A tyrosine ringed by acidic side chains marks the helical face of the target, a toxin from Pseudomonadota (the sequence may be one domain of it). The binder is a helical minibinder of 93 residues.

Target sequence: MKKLSLRITKVADQDLDDLYTEGFTTWGEAQADRYYDGLLERFERICEHPKMYPAVDDIREGYRRSVYEKHAIYYVVEGEAVEIRAVVKYQDVGSRL

Starting binder: SEQLARETAALTRELMTLYYRSNFYKKLVERGGPGDAAKVQRDLTAEFERAKATFEEVHARLEDEQARRDLLATFERAERALQEFIRLVAENS

Here is the predicted structure of the unmutated complex.
Amino acid sequence: MKKLSLRITKVADQDLDDLYTEGFTTWGEAQADRYYDGLLERFERICEHPKMYPAVDDIREGYRRSVYEKHAIYYVVEGEAVEIRAVVKYQDVGSRL
Amino acid sequence: SEQLARETAALTRELMTLYYRSNFYKKLVERGGPGDAAKVQRDLTAEFERAKATFEEVHARLEDEQARRDLLATFERAERALQEFIRLVAENS
Repeated sequence: MKKLSLRITKVADQDLDDLYTEGFTTWGEAQADRYYDGLLERFERICEHPKMYPAVDDIREGYRRSVYEKHAIYYVVEGEAVEIRAVVKYQDVGSRL
Repeated sequence: SEQLARETAALTRELMTLYYRSNFYKKLVERGGPGDAAKVQRDLTAEFERAKATFEEVHARLEDEQARRDLLATFERAERALQEFIRLVAENS
């Protein structure tokens, strides 16, 4: 089983910044860092098993969703890469897609 | 002042972004990471240089000693994280 490369869109990069800032200000650096480490591990797992998490074509054609803790990771599989398209609070799906 | 408070908050967020992105991409490079680590390095370095200039200005204007220490610590952590990422990219090139 091949591990796909990882790409992160500018929109998803901003989502990660917002997520970290909120975590840092609410819960402190240690918890924000742990959450980020877990998120990185999930990105790696997505790249190892890109079709393990559900397709959500009803939300956006070609998208898949992996839920990590309080956030949904929206991504697509494009060729030999996984592209992270959004990282949003779990119930906040409509405006980002 | 209200303007200084806004500038400090914006700078803090920018430095935190640099910190987490540097650490995040460092871990990605260690694991076979993004396809263009050199581009990521150039982008992060440019962002840091702009943030450094702003840090020097804002830090000099802050009067509260705790706020000054907190901002310096945030800046130094972002700087260290970027330096570690740069080192890793150089080692893997």

Every structure here is a computational prediction, and every outcome is calculated from the modelled interface rather than measured. Each mutant is compared with its parent, the best design up to that point. Mutations are always in the binder.

## Mutant 1: positions 16 and 19

Changing methionine 16 to phenylalanine and tyrosine 19 to arginine is expected to leave affinity about the same. The first helix gains an aromatic ring at one position and trades one for a positive charge at the other. Neither this mutant nor the starting design docks reliably, and the starting design remains the parent.

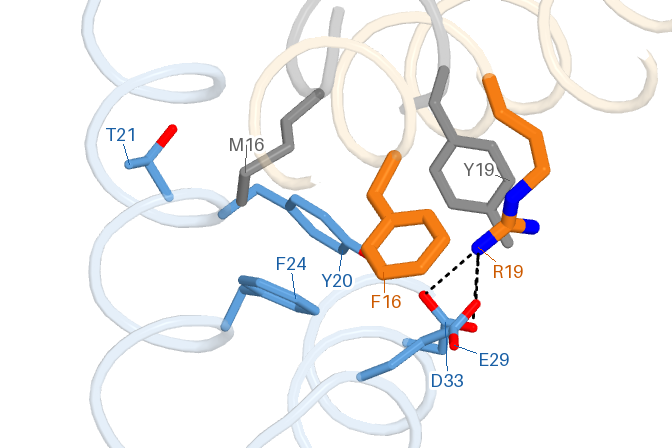
Methionine 16 to phenylalanine and tyrosine 19 to arginine, with old side chains in gray, new ones in orange, and target Tyr20, Phe24 and Glu29 in blue. Dashes in these pictures mark polar contacts in a single prediction; the text goes by what most predictions agree on, which may be fewer bonds.

## Mutant 2: positions 20 and 77

Tyrosine 20 to phenylalanine, paired with arginine 77 to histidine, is expected to reduce affinity. The first helix loses a hydroxyl, and the third loses a long, positively charged side chain. With the binder's placement uncertain, no contact can explain the drop.

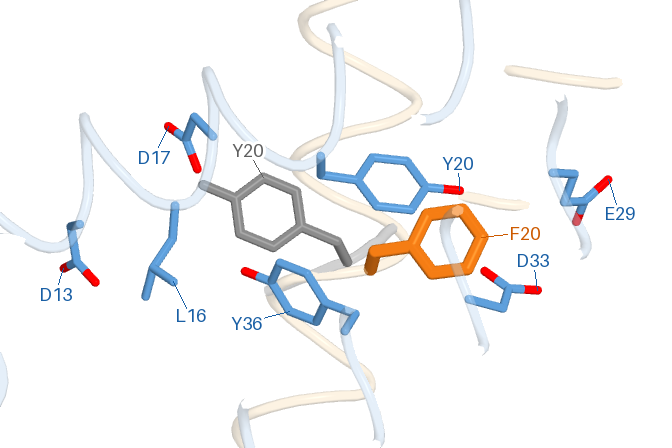
Tyrosine 20 to phenylalanine, with target Tyr20, Glu29, Asp33 and Tyr36.

## Mutant 3: positions 24 and 31

Mutating phenylalanine 24 to glycine and arginine 31 to tyrosine lowers the expected affinity. Both lie in the first helix. Glycine removes a large hydrophobic group and tends to loosen helices, which may matter, but the complex is too uncertain to tell.

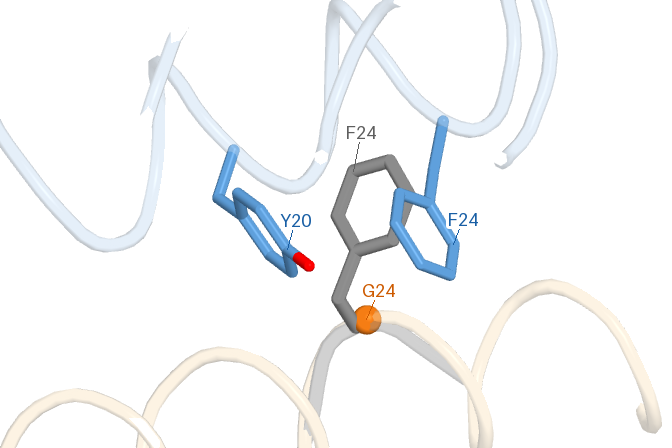
Phenylalanine 24 to glycine, with the parent laid onto the mutant's pose beside target Tyr20 and Phe24.

## Mutant 4: positions 20, 21 and 77

This mutant combines tyrosine 20 to phenylalanine, arginine 21 to lysine and arginine 77 to asparagine, and is expected to reduce affinity. Position 21 keeps its charge while position 77 becomes neutral. No dependable binding mode emerges to show which change matters.

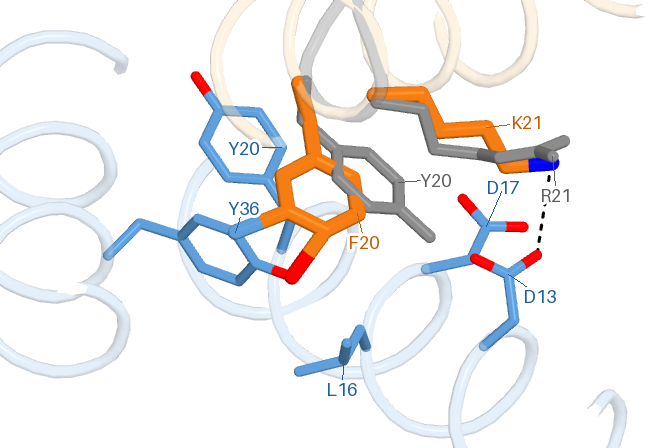
Tyrosine 20 to phenylalanine and arginine 21 to lysine, with target Asp13, Asp17, Tyr20 and Tyr36.

## Mutant 5: position 17

Threonine 17 to histidine makes little difference to predicted affinity. A polar ring replaces a small polar side chain in the first helix, the docking stays unresolved, and the mutation is set aside.

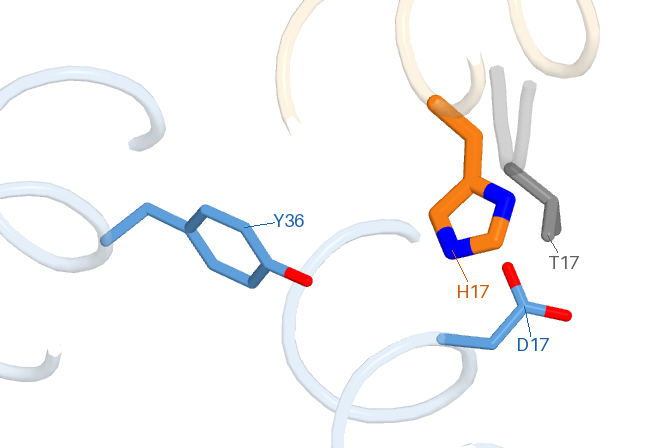
Threonine 17 to histidine, with target Asp17 and Tyr36.

## Mutant 6: positions 21, 31 and 77

Together, arginine 21 to methionine, arginine 31 to glutamine and arginine 77 to lysine are expected to reduce affinity. Shedding positive charge may be a poor match for an acidic surface, though there are no trustworthy contacts to support that inference.

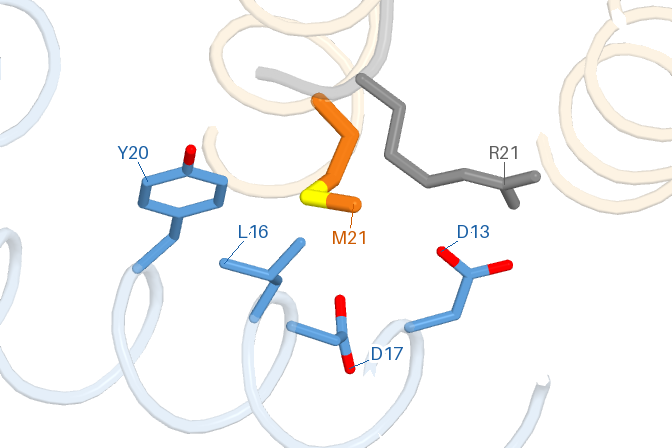
Arginine 21 to methionine, with target Asp13, Leu16, Asp17 and Tyr20.

## Mutant 7: positions 13 and 21

With arginine 13 to isoleucine and arginine 21 to glutamate, affinity is expected to fall. The first helix becomes more negative and could repel the target's carboxylates, but its placement is again uncertain. The starting design is still the parent.

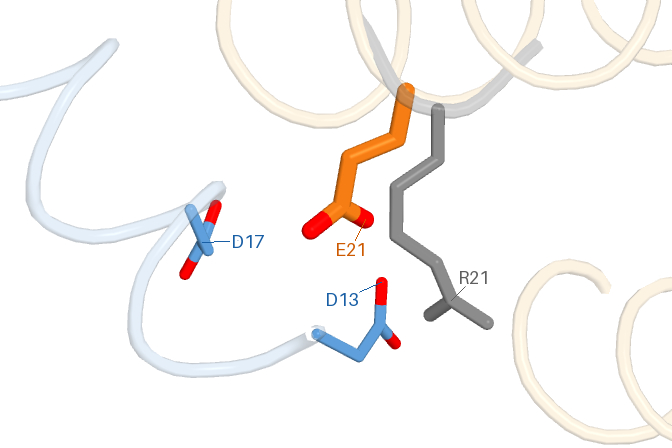
Arginine 21 to glutamate, with target Asp13 and Asp17.

## Mutant 8: position 33

Glycine 33 to valine is expected to enhance affinity greatly. The binder now adopts a well-defined pose, with Val33, in the loop after the first helix, resting against target Leu6 and Glu44. Valine offers a branched hydrophobic surface and restricts the backbone, so it plausibly both anchors and steadies the loop. This mutant becomes the parent.

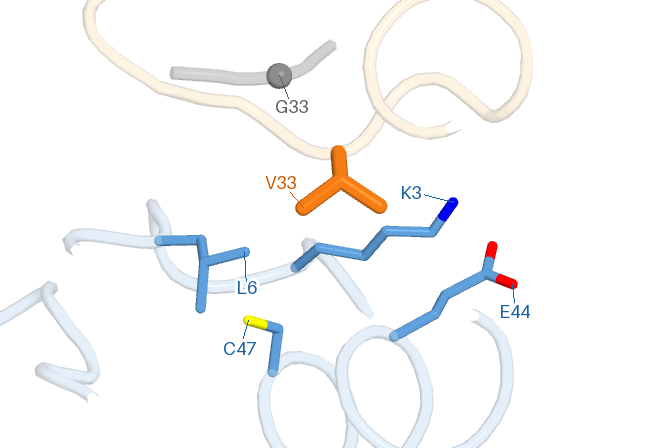
Glycine 33 to valine, with target Lys3, Leu6, Glu44 and Cys47.

## Mutant 9: positions 32 and 77

Changing glycine 32 to glutamate and arginine 77 to tyrosine is expected to reduce affinity. Loop position 32 only grazes target Lys3 in either form. Binder Arg77, however, forms a salt bridge with target Glu29, whereas the neutral tyrosine finds no lasting partner. Packing also disappears between binder Met16 and target Phe24, and between binder Tyr20 and target Glu29. Position 77 is the likelier cause, although it is not tested alone.

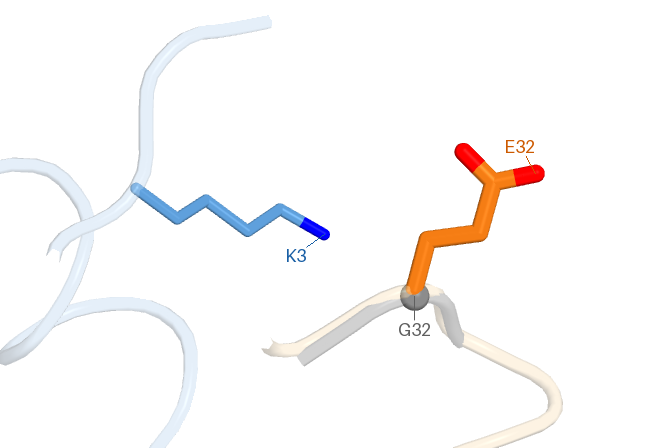
Glycine 32 to glutamate, with target Lys3.

## Mutant 10: position 20

Tyrosine 20 to leucine brings a large drop in expected affinity. In the parent, binder Tyr20 hydrogen bonds to the target's own Tyr20 and to Glu29, and lies against both and Asp33. Leucine keeps only the packing with the target tyrosine. Elsewhere, binder Arg13 leaves target Thr21, while binder Val33 reaches target Cys47. A shorter side chain with neither ring nor hydroxyl seems unable to span this partly polar patch.

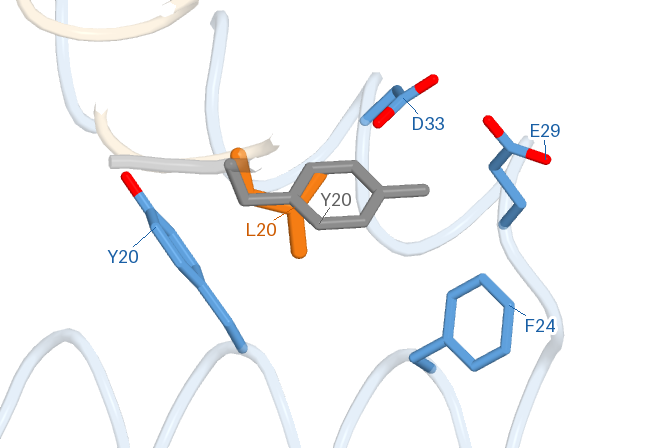
Tyrosine 20 to leucine, with target Tyr20, Phe24, Glu29 and Asp33.

## Mutant 11: positions 16, 27 and 77

Methionine 16 to alanine, lysine 27 to histidine and arginine 77 to phenylalanine are expected to reduce affinity sharply. The parent's Met16 leans on target Phe24, its Lys27 pairs with target Asp37 and lies along Leu40, and its Arg77 pairs with target Glu29. The mutant no longer docks reliably, perhaps because it gives up hydrophobic bulk and complementary charge at once.

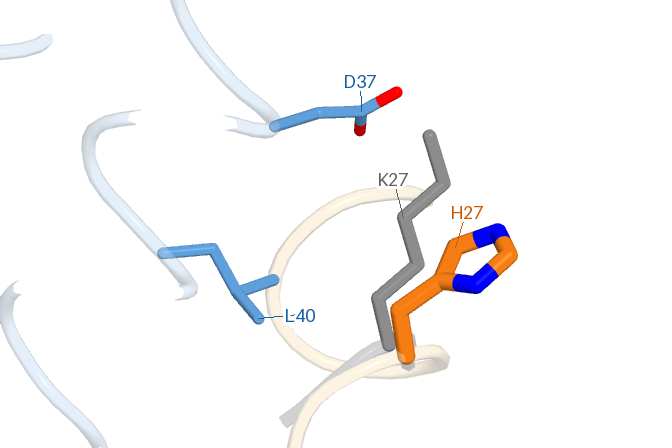
Lysine 27 to histidine, with the mutant laid onto the parent's pose beside target Asp37 and Leu40.

## Mutant 12: positions 13, 20 and 21

Combining arginine 13 to glutamine, tyrosine 20 to phenylalanine and arginine 21 to alanine gives much lower predicted affinity. In the parent, Arg13 touches target Thr21, Tyr20 hydrogen bonds to target Tyr20 and Glu29, and Arg21 forms a salt bridge with target Asp17. Without those charges and the hydroxyl, the pose becomes uncertain, but no single mutation can be blamed.

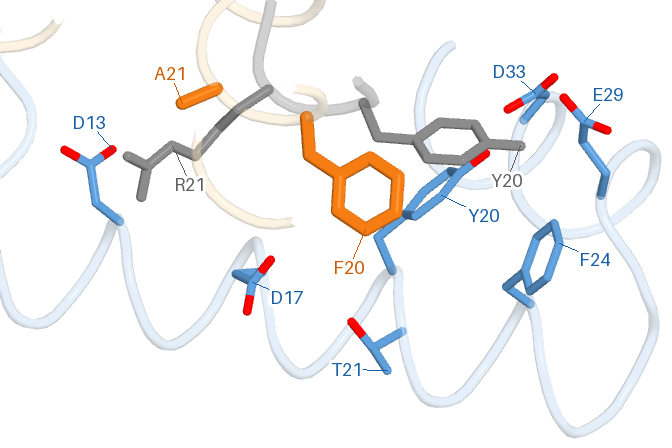
Tyrosine 20 to phenylalanine and arginine 21 to alanine, with target Asp17, Tyr20, Thr21 and Glu29.

## Mutant 13: positions 17, 21 and 33

Threonine 17 to isoleucine, arginine 21 to lysine and valine 33 to isoleucine are together expected to enhance affinity. Where binder Thr17 meets only target Asp17, the more hydrophobic Ile17 also reaches target Tyr20 and Phe24. Binder Lys21 keeps the salt bridge to target Asp17, adds Asp13 as a partner and lies against target Tyr20. Ile33 has the same neighbours as valine.

Binder Tyr20 gives up its hydrogen bonds and its contact with target Glu29, settling against target Phe24 and Tyr36, and binder Arg13 also meets target Phe24. Fuller aromatic packing and better charge pairing probably contribute, in unknown shares. All three mutations pass into the new parent.

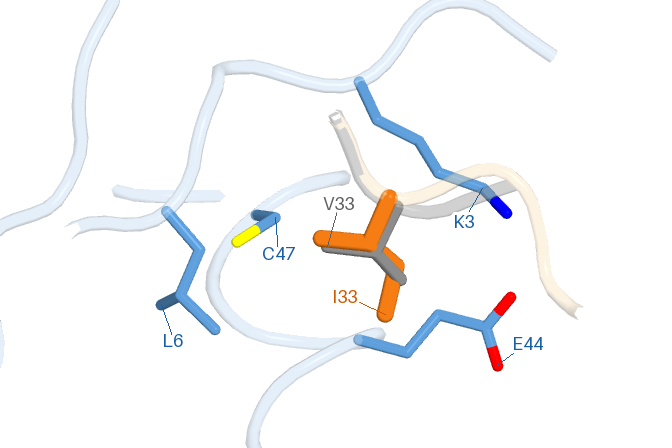
Valine 33 to isoleucine, with target Lys3, Leu6, Glu44 and Cys47.

## Mutant 14: positions 16 and 31

Mutating methionine 16 to glycine and arginine 31 to alanine is expected to reduce affinity greatly. Glycine hardly reaches target Phe24, which methionine covers. Binder Arg31 stretches over target Leu40 and Glu44 and forms salt bridges with Glu41 and Glu44, while alanine retains only the backbone hydrogen bond to target Lys3. Either truncation could be costly.

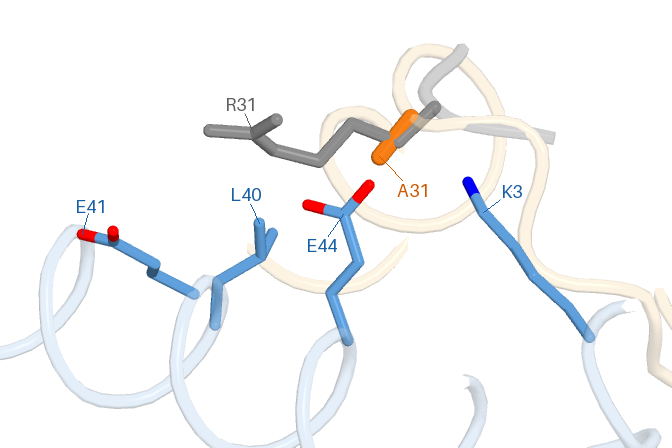
Arginine 31 to alanine, with target Lys3, Leu40, Glu41 and Glu44.

## Mutant 15: positions 6, 31 and 33

With arginine 6 to lysine, arginine 31 to alanine and isoleucine 33 to alanine, expected affinity falls steeply. Binder position 6 makes no persistent contact either way. Ala31 still touches target Lys3 and Glu44 but cannot form salt bridges. Ala33 loses target Glu44 and takes over the backbone hydrogen bond to target Leu6 from binder Pro34, which also leaves target Ser5. The recurrence of Ala31 in a large loss suggests that the arginine matters, without isolating it.

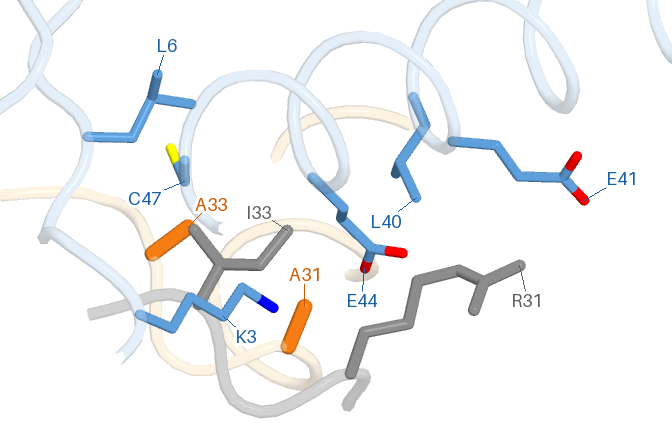
Arginine 31 to alanine and isoleucine 33 to alanine, with target Leu6, Leu40, Glu41 and Glu44.

## Mutant 16: positions 21 and 34

Lysine 21 to isoleucine, alongside proline 34 to isoleucine, is expected to reduce affinity by a wide margin. Ile21 stays against target Tyr20 but has no charge to offer target Asp13 and Asp17. In the loop, Ile34 loses proline's contact with target Ser5 and its backbone hydrogen bond to Leu6. Binder Ile33 and Gly35 bond to that backbone instead, and binder Glu47 no longer crowds the like-charged target Asp13, but these adjustments apparently do not compensate.

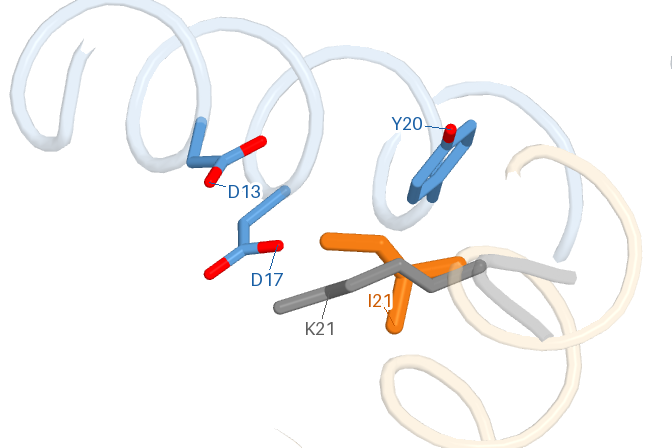
Lysine 21 to isoleucine, with target Asp13, Asp17 and Tyr20.

## Mutant 17: positions 33 and 35

Changing isoleucine 33 to valine and glycine 35 to phenylalanine is expected to enhance affinity. Val33 keeps the contacts with target Leu6 and Glu44. Binder Gly35 merely brushes target Ser5 and Leu6, whereas Phe35 presses against Leu6. Added hydrophobic cover on this strand is a likely explanation, even though binder Tyr25 loses a hydrogen bond to target Asp13. Both mutations are kept.

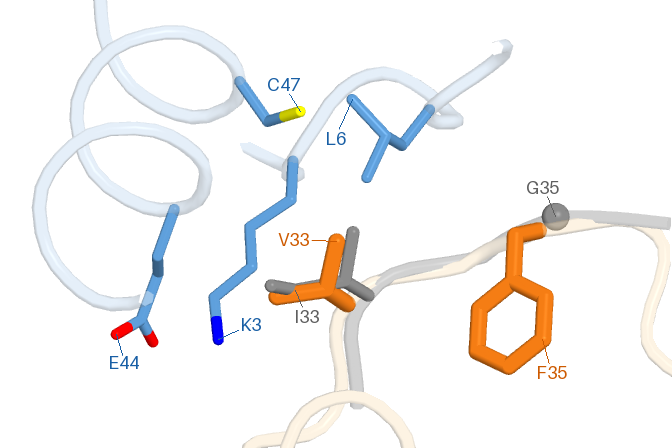
Isoleucine 33 to valine and glycine 35 to phenylalanine, with target Lys3, Leu6, Glu44 and Cys47.

## What the target wants

Mutant 17 is the best design overall, with a confidently modelled interface and far higher predicted affinity than the start. Its net mutations are threonine 17 to isoleucine, arginine 21 to lysine, glycine 33 to valine and glycine 35 to phenylalanine.

Final binder: SEQLARETAALTRELMILYYKSNFYKKLVERGVPFDAAKVQRDLTAEFERAKATFEEVHARLEDEQARRDLLATFERAERALQEFIRLVAENS

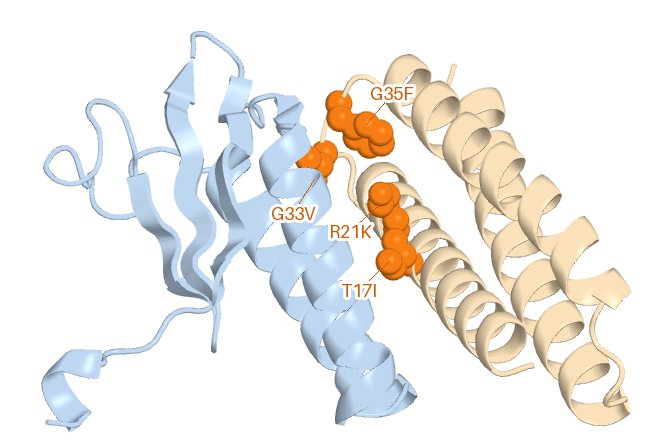
The final complex, with the target in pale blue, the binder in pale orange and side chains that differ from the start as orange spheres.

The predictions favor a hydrophobic loop over target Leu6. The clearest evidence is for a branched side chain at binder position 33, accompanied in the best design by Pro34 and Phe35.

Along the first helix, they favor Met16, Ile17 and especially Tyr20 against the aromatic cluster of target Tyr20, Phe24 and Tyr36. Binder Phe24, Tyr25 and Leu28 extend the packing to target Leu6, Ile8, Leu40 and Phe43, although none is tested alone.

Around this core, they favor long, positive side chains: Lys21 for target Asp13 and Asp17, Lys27 for target Asp37, Arg31 for target Glu44 and Arg77 for target Glu29. That evidence comes from combined mutations, so the pattern is firmer than any one pairing. The predictions argue against removing or reversing these charges, shortening Met16, putting leucine at position 20 or leaving glycine at position 33.